Student: How can a small helical binder grip an exposed sheet where greasy side chains lie among charged ones?

Tutor: It has to cover the hydrocarbon without stranding the charges. That is the problem on this ester cyclase from Haloferacaceae. The structures and binding effects here are a model's predictions, presumably sensible but not measured.

Student: The target is: MTETTVTKHEQAMSDYLALWHGEFSKIDVLSDSFVAYEPSAPGGEVRGPDAFEAYVRQLRTAFPDFTITPEAALEGEEIVMTEWTGTGTHEGEFNGLSPTGRTFEHRGMSKFVIEDGEIQEERMYYDPREIAEQLGFLEE

The starting binder, our first reference, is: MSFFEGLYAADEEPGEERERAIRAKFERLEASLRRMGELGAPPEEVEELLELVEANLERALELARRR

Modelled complex:
Amino acid sequence: MTETTVTKHEQAMSDYLALWHGEFSKIDVLSDSFVAYEPSAPGGEVRGPDAFEAYVRQLRTAFPDFTITPEAALEGEEIVMTEWTGTGTHEGEFNGLSPTGRTFEHRGMSKFVIEDGEIQEERMYYDPREIAEQLGFLEE
Amino acid sequence: MSFFEGLYAADEEPGEERERAIRAKFERLEASLRRMGELGAPPEEVEELLELVEANLERALELARRR
């Protein structure tokens, strides 16, 4: 019906954002072959919906208030690029490190590949050392 | 609220201030695309995304005018 503003990838992007905020009932937005290239993940990537859900649950255990705020986006036929701000407070164990109580805020960009309403891939672009510095982990 | 419409509606006043804010967001977004290249994005991917900017800006401005 809404022919005007087509946001061909609206539902996929809305569902994906919800996953980062813990709404895993939306997990079917990810294709079975989904890959997230996430600089902070072990090995730099998370493959498949099950591993992605597990990763986000782990992240939200360490940062219960973790939030992604989209700032701007570009939409193409089968791609979306976003600019976003990520925030969180270190309140649980993460990678073996006791919570510091510190808050981080950083900006990044992502490129998504979306086919038939399912997200096939996300590549995230940010410097994970920015988070580490804010949380106090770079004292080595 | 819509993912894409929410990016540009929640931050602006009606009229010329809204359009100015939208244009500023797109100028910032172009800088972010160049930073993606600095962070390892292949040049051809950055160029592909840059080619989307003008059409996406026009669409955002059109949406803002309908409010």
């Amino acid at each position: 019906m809404t022919e005007t503003t087509v946001t061909k990838h609206e539902q996929a992007m809305s569902d994906y954002l919800a996953l980062w905020h813990g709404e895993f009932s939306k997990i079917d937005v990810l294709s079975d072959s989904f890959v997230a290239y996430e600089p902070s993940a072990p090995g730099g990537e998370v493959r498949g919906p099950d591993a992605f859900e597990a990763y986000v649950r782990q992240l939200r255990t360490a940062f219960p208030d973790f939030t992604i705020t989209p700032e701007a986006a570009l939409e193409g036929e089968e791609i979306v690029m976003t600019e976003w701000t990520g925030t969180g407070t270190h309140e649980g164990e993460f990678n073996g490190l006791s919570p510091t109580g510190r808050t981080f805020e950083h900006r990044g960009m992502s490129k998504f590949v979306i086919e038939d309403g399912e997200i096939q891939e996300e590549r995230m672009y940010y410097d994970p050392r920015e988070i580490a510095e804010q949380l106090g982990f770079l004292e080595e | 609220m819509s993912f894409f419409e929410g990016l540009y509606a929640a931050d602006e006043e009606p009229g010329e201030e809204r359009e100015r804010a939208i244009r500023a967001k797109f100028e910032r977004l172009e800088a972010s695309l160049r930073r993606m290249g600095e962070l390892g994005a292949p040049p051809e991917e950055v160029e592909e995304l840059l080619e989307l900017v003008e059409a996406n800006l026009e669409r955002a401005l059109e949406l803002a005018r309908r409010r």

The first trial is Leu63Pro. The binder's Leu63, in helix 3, has no lasting contact with the target. What happens?

Tutor: The rank hardly moves. Proline makes no lasting contact either, and any helix distortion is probably too peripheral to matter.

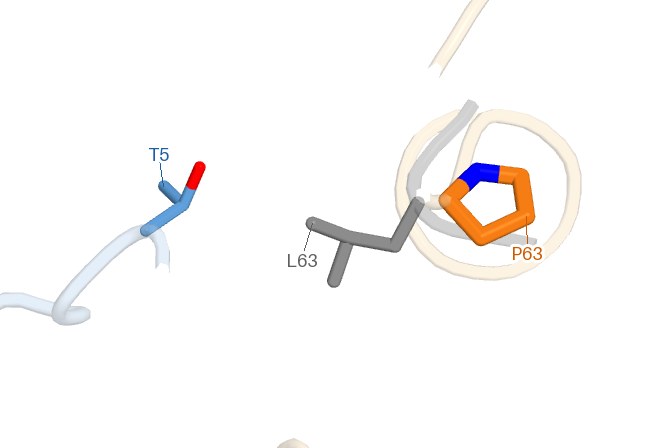
Leu63Pro near target Thr5, with the old side chain gray, the new one orange and target residues blue. Throughout, dashed lines are the polar contacts of just the one model drawn; only those that persist from model to model count as bonds in the text.

Student: Next is Ala41Arg + Glu48Tyr. Ala41, in a binder loop, rests on target Tyr125, while Glu48 grazes target Ile79.

Tutor: This ranks far lower. Arginine still meets Tyr125 and the new tyrosine lies against Ile79, but binder Arg35 loses target Met109 and Glu130. Added bulk may unsettle this end, though either mutation could be responsible.

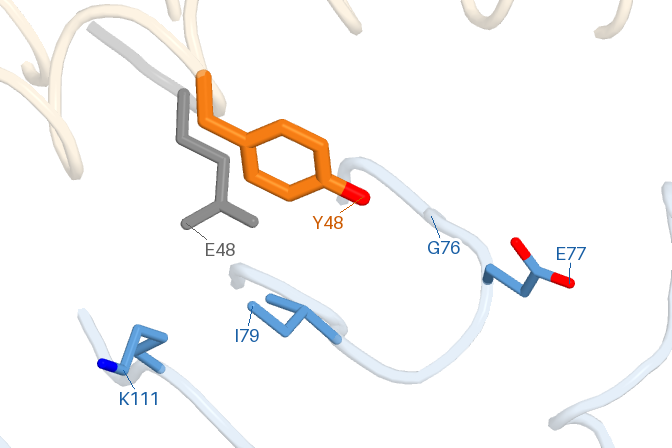
Glu48Tyr with target Gly76, Glu77, Ile79 and Lys111.

Student: And Glu5Ala + Val53Arg? Glu5 has no regular partner, and Val53 touches target Leu74.

Tutor: The pair is expected to enhance affinity and becomes the reference. Ala5 stays free, Arg53 keeps Leu74, and binder Leu52 gains target Glu75. Making the binder less negative may suit this acidic target, but the contacts give no clear explanation.

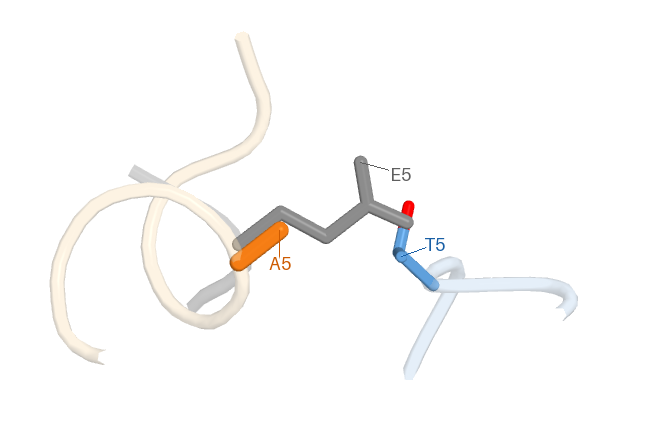
Glu5Ala near target Thr5.

Student: What about Ala5His + Ala41Ile? Ala5 is unengaged, and Ala41 sits on target Tyr125.

Tutor: Predicted affinity falls sharply. His5 finds no partner and Ile41 stays on Tyr125, but binder Leu39 loses target Tyr126. Crowding at 41 is plausible, although histidine cannot be cleared.

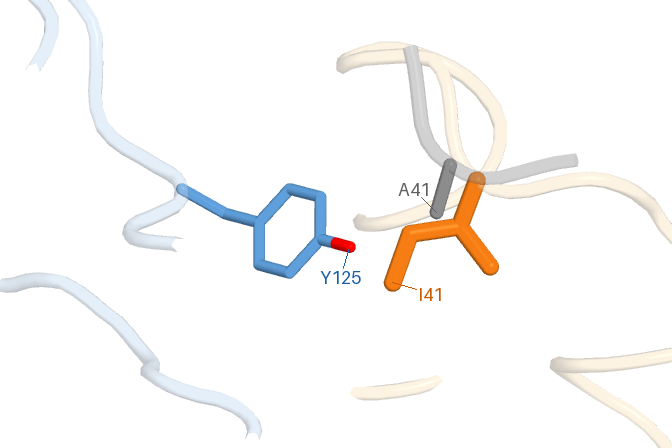
Ala41Ile beside target Tyr125.

Student: In helix 3, Glu45 forms a salt bridge with target Lys111, and Leu49 contacts target Met81. How does Glu45Leu + Leu49Gln fare?

Tutor: It ranks much lower, and the model cannot place it reliably, so its contacts are unknown. Leucine cannot balance lysine's charge, and glutamine is a polar partner for methionine; either mismatch might be costly.

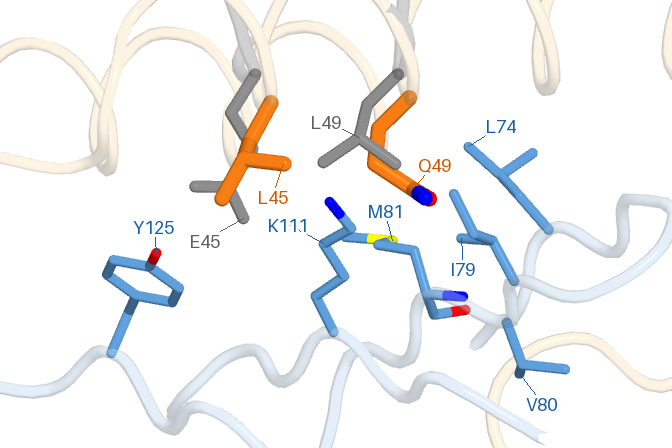
Glu45Leu + Leu49Gln laid onto the earlier pose, with target Ile79, Met81, Lys111 and Tyr125.

Student: Then Lys25Tyr + Leu52Ile? Lys25 touches target Ala72 and hydrogen-bonds to the Glu71 backbone. Leu52 covers target Leu74, Glu75 and Gly76.

Tutor: It ranks higher, so both carry forward. Tyr25 lies on Ala72 and bonds to the target's Ala73 backbone, Ile52 trades Leu74 for Ile79, and binder Arg28 gains a salt bridge to Glu71. A ring with a hydroxyl seems suited to an exposed strand, but neither mutation gets sole credit.

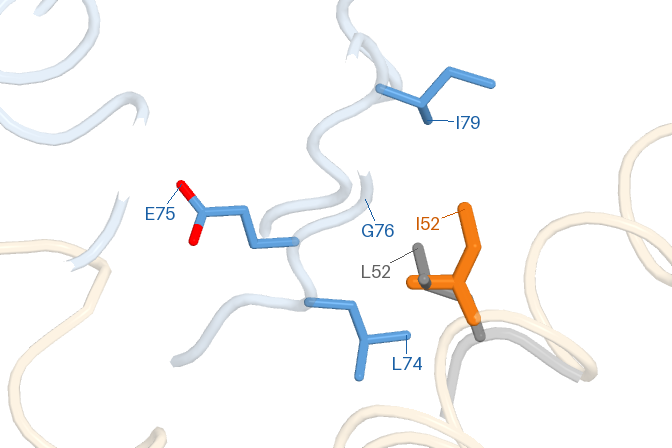
Leu52Ile with target Leu74, Glu75, Gly76 and Ile79.

Student: Arg35, in helix 2, leans on target Met109. What does Arg35Ala do?

Tutor: The rank is about the same. Alanine only brushes Met109, so the long side chain appears dispensable. The reference stays.

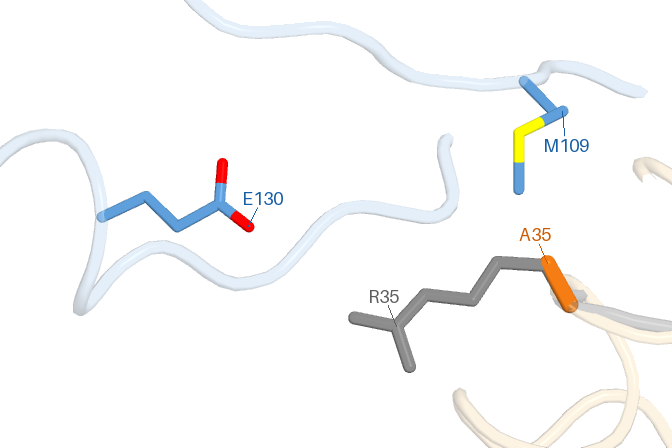
Arg35Ala with target Met109 and Glu130.

Student: Now Phe4Gln + Leu63Tyr. Phe4 nestles among target residues including Thr7, Glu10, Met13 and Ala73, while Leu63 skims target Thr5.

Tutor: Expected affinity is little changed, but the pose shifts. Gln4 just reaches target Thr2 and Pro70, and Tyr63 target Glu3. Binder Met1 picks up target Leu17 and His21, so rearrangement may offset the lost ring.

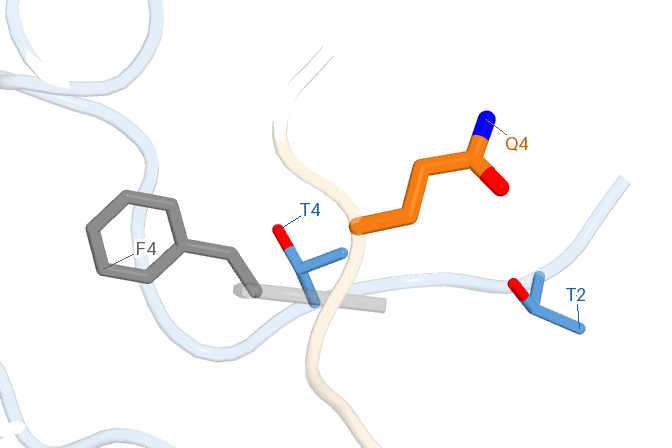
Phe4Gln with target Thr2 and Thr4, the old binder laid onto the new pose.

Student: And Ser2Val + Glu45Asp? Ser2 hydrogen-bonds to target Glu10. Glu45 touches target Lys111 and bonds to Tyr125.

Tutor: They rank level with the reference. Valine gives up its hydrogen bond, and Asp45 forms a salt bridge to Lys111 while binder Glu48 loses its own. A shorter acid seems able to satisfy that lysine.

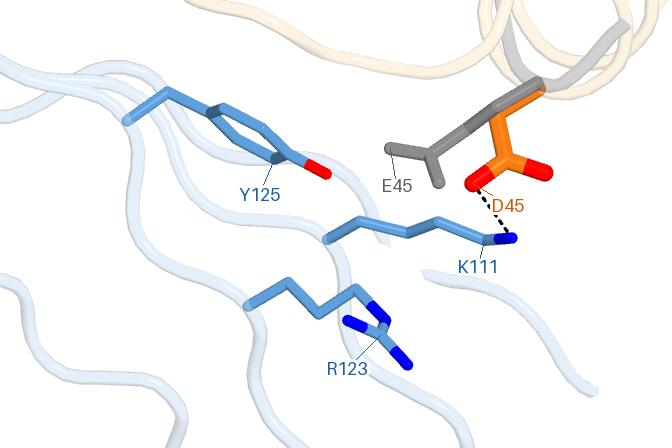
Glu45Asp with target Lys111, Arg123 and Tyr125.

Student: What of Arg53Lys + Arg59Asn? Arg53 lies on target Leu74, and Arg59 has no stable contact.

Tutor: There is no real change in rank. Lysine keeps Leu74, and Asn59 grazes target Thr4. Either basic residue presumably supplies a hydrocarbon stem for the leucine.

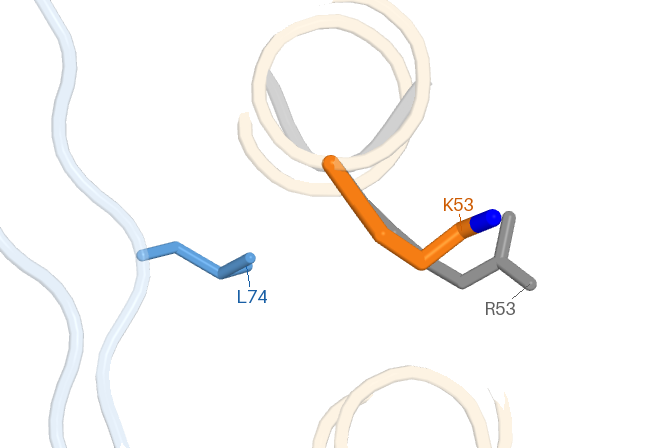
Arg53Lys beside target Leu74.

Student: Next, Met1Thr + Leu39Ile. Met1 touches target Pro70, and Leu39 spans target Tyr125, Tyr126 and Asp127.

Tutor: Predicted affinity holds steady. Thr1 makes only glancing contacts, and Ile39 lets go of Asp127 but keeps the tyrosines, probably the more useful partners for a hydrophobic side chain.

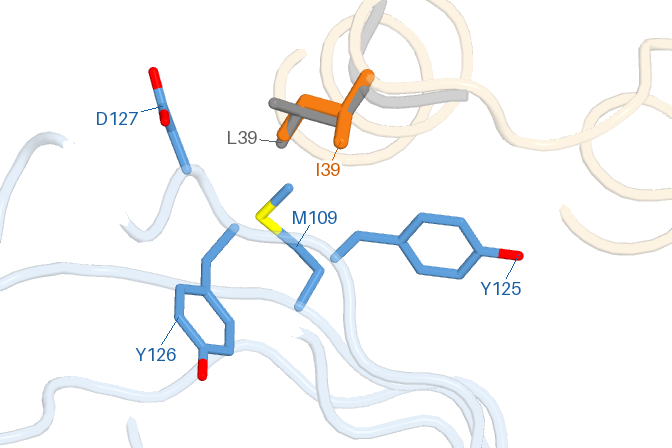
Leu39Ile with target Met109, Tyr125, Tyr126 and Asp127.

Student: How about Tyr25Leu + Ala41Val? Tyr25 holds target Ala72 and the Ala73 backbone, and Ala41 adjoins target Tyr125.

Tutor: These are expected to reduce affinity greatly. Leu25 cannot make the hydrogen bond and scarcely reaches Ala72. Val41 keeps Tyr125, but binder Leu39 again loses target Tyr126. Every enlargement at 41 so far accompanies a large drop, which suggests limited room, though each comes with another mutation.

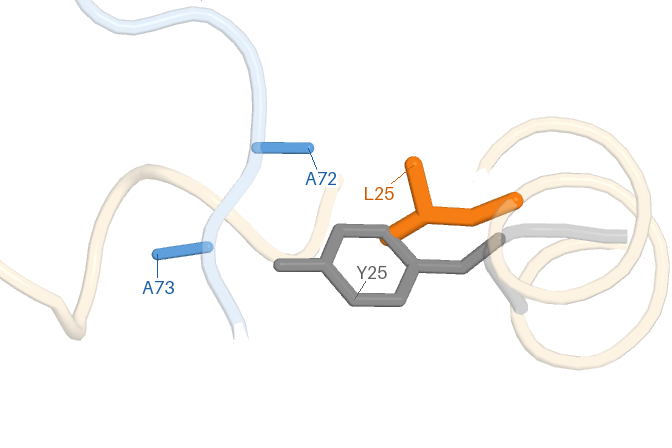
Tyr25Leu with target Ala72 and Ala73.

Student: Then Met1Leu + Phe3Val? Met1 meets target Pro70, and Phe3 covers target Met13, Leu17, Pro70 and Thr82.

Tutor: The ranking is essentially unchanged. Leu1 keeps Pro70, and Val3 retains Met13 and Pro70. Partial hydrophobic cover is apparently enough.

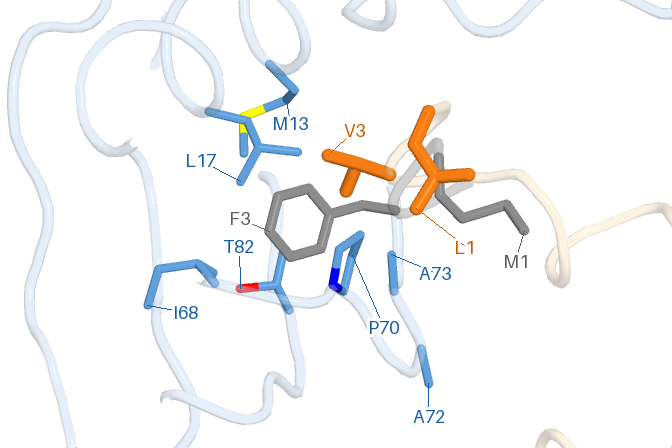
Met1Leu + Phe3Val with target Met13, Leu17, Pro70 and Thr82.

Student: And Ser2Gly + Leu7Phe? Ser2 bonds to target Glu10, while Leu7 lightly touches target Thr7, Ala73 and Glu75.

Tutor: It ranks neither higher nor lower. Glycine loses the bond and Phe7 finds no steady partner, so neither original contact looks essential.

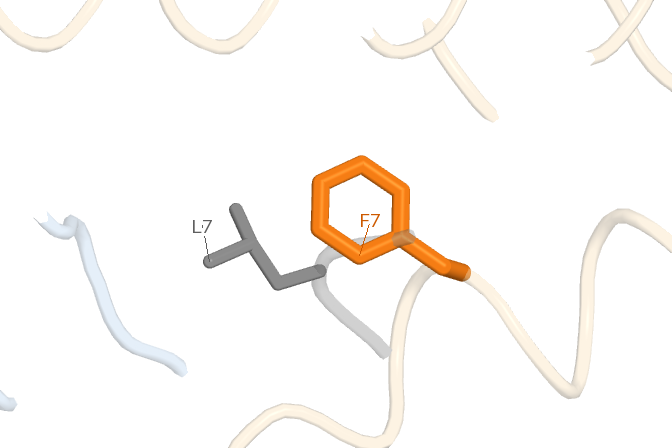
Leu7Phe, the old binder laid onto the new pose, with no target residue close enough to draw.

Student: Asp11, in helix 1, has no consistent target contact. What does Asp11Gln do?

Tutor: It ranks higher and becomes the reference. Gln11 only brushes target Thr4 and Thr5, but binder Phe3 gains a backbone hydrogen bond with target Ala73, and binder Tyr8 bonds to target Glu10, while Phe4 sheds some packing. Removing a negative charge may help this segment settle against an acidic surface.

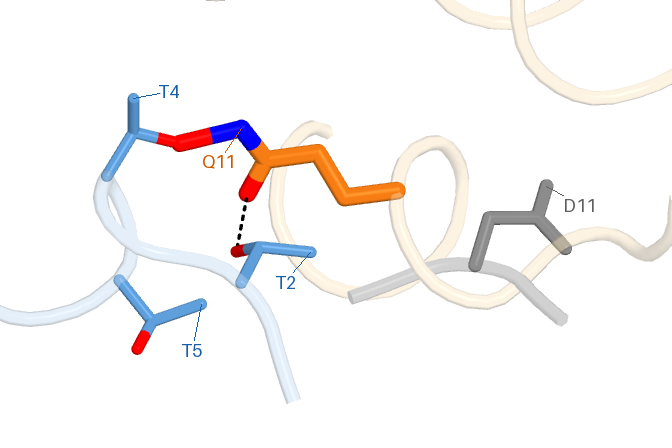
Asp11Gln with target Thr2, Thr4 and Thr5.

Student: What about Leu29Asp + Asn56His? Leu29 covers target Ala72, Ala73, Leu74 and Met81. Asn56 touches Leu74 and bonds to the target's Glu75 backbone.

Tutor: That ranks far lower. His56 preserves those contacts, whereas Asp29 keeps only Leu74 and sits near the like charge of target Glu83. Binder Leu33 also loses Leu74. An acid on this greasy patch is the likelier cause, though it is not isolated.

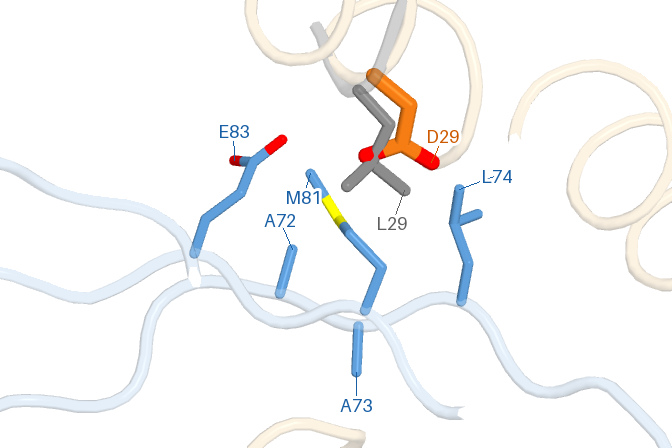
Leu29Asp with target Ala72, Ala73, Leu74, Met81 and Glu83.

Student: Which design is best overall?

Tutor: The one carrying Glu5Ala + Asp11Gln + Lys25Tyr + Leu52Ile + Val53Arg. It ranks far higher than the start, with a confidently predicted interface.

Its sequence is: MSFFAGLYAAQEEPGEERERAIRAYFERLEASLRRMGELGAPPEEVEELLEIREANLERALELARRR

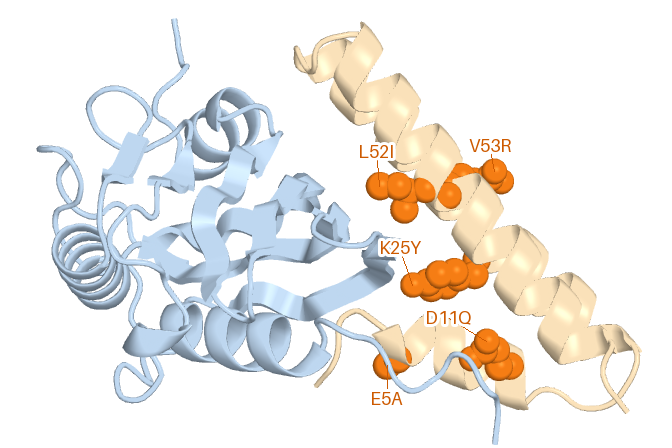
The final complex, target pale blue and binder pale orange, with side chains that differ from the start as orange spheres.

Student: So what does this target want?

Tutor: The predictions favor hydrophobic side chains at binder positions 26, 29, 33, 36 and 49 over the target's Leu74, Met81 and Met109, with leucine or isoleucine at 39 against its tyrosines. They favor Tyr25 along the target's Ala72 and Ala73, together with Ile52 by Ile79. Around that core, they support an acid at 45 for target Lys111, Arg28 near target Glu71 and Glu83, a long basic residue at 53, and neutral residues at 5 and 11. The first few binder residues and Arg35 are forgiving. Mostly on the evidence of paired mutations, they suggest avoiding anything larger than alanine at 41, and charged or polar groups at 29 and 49.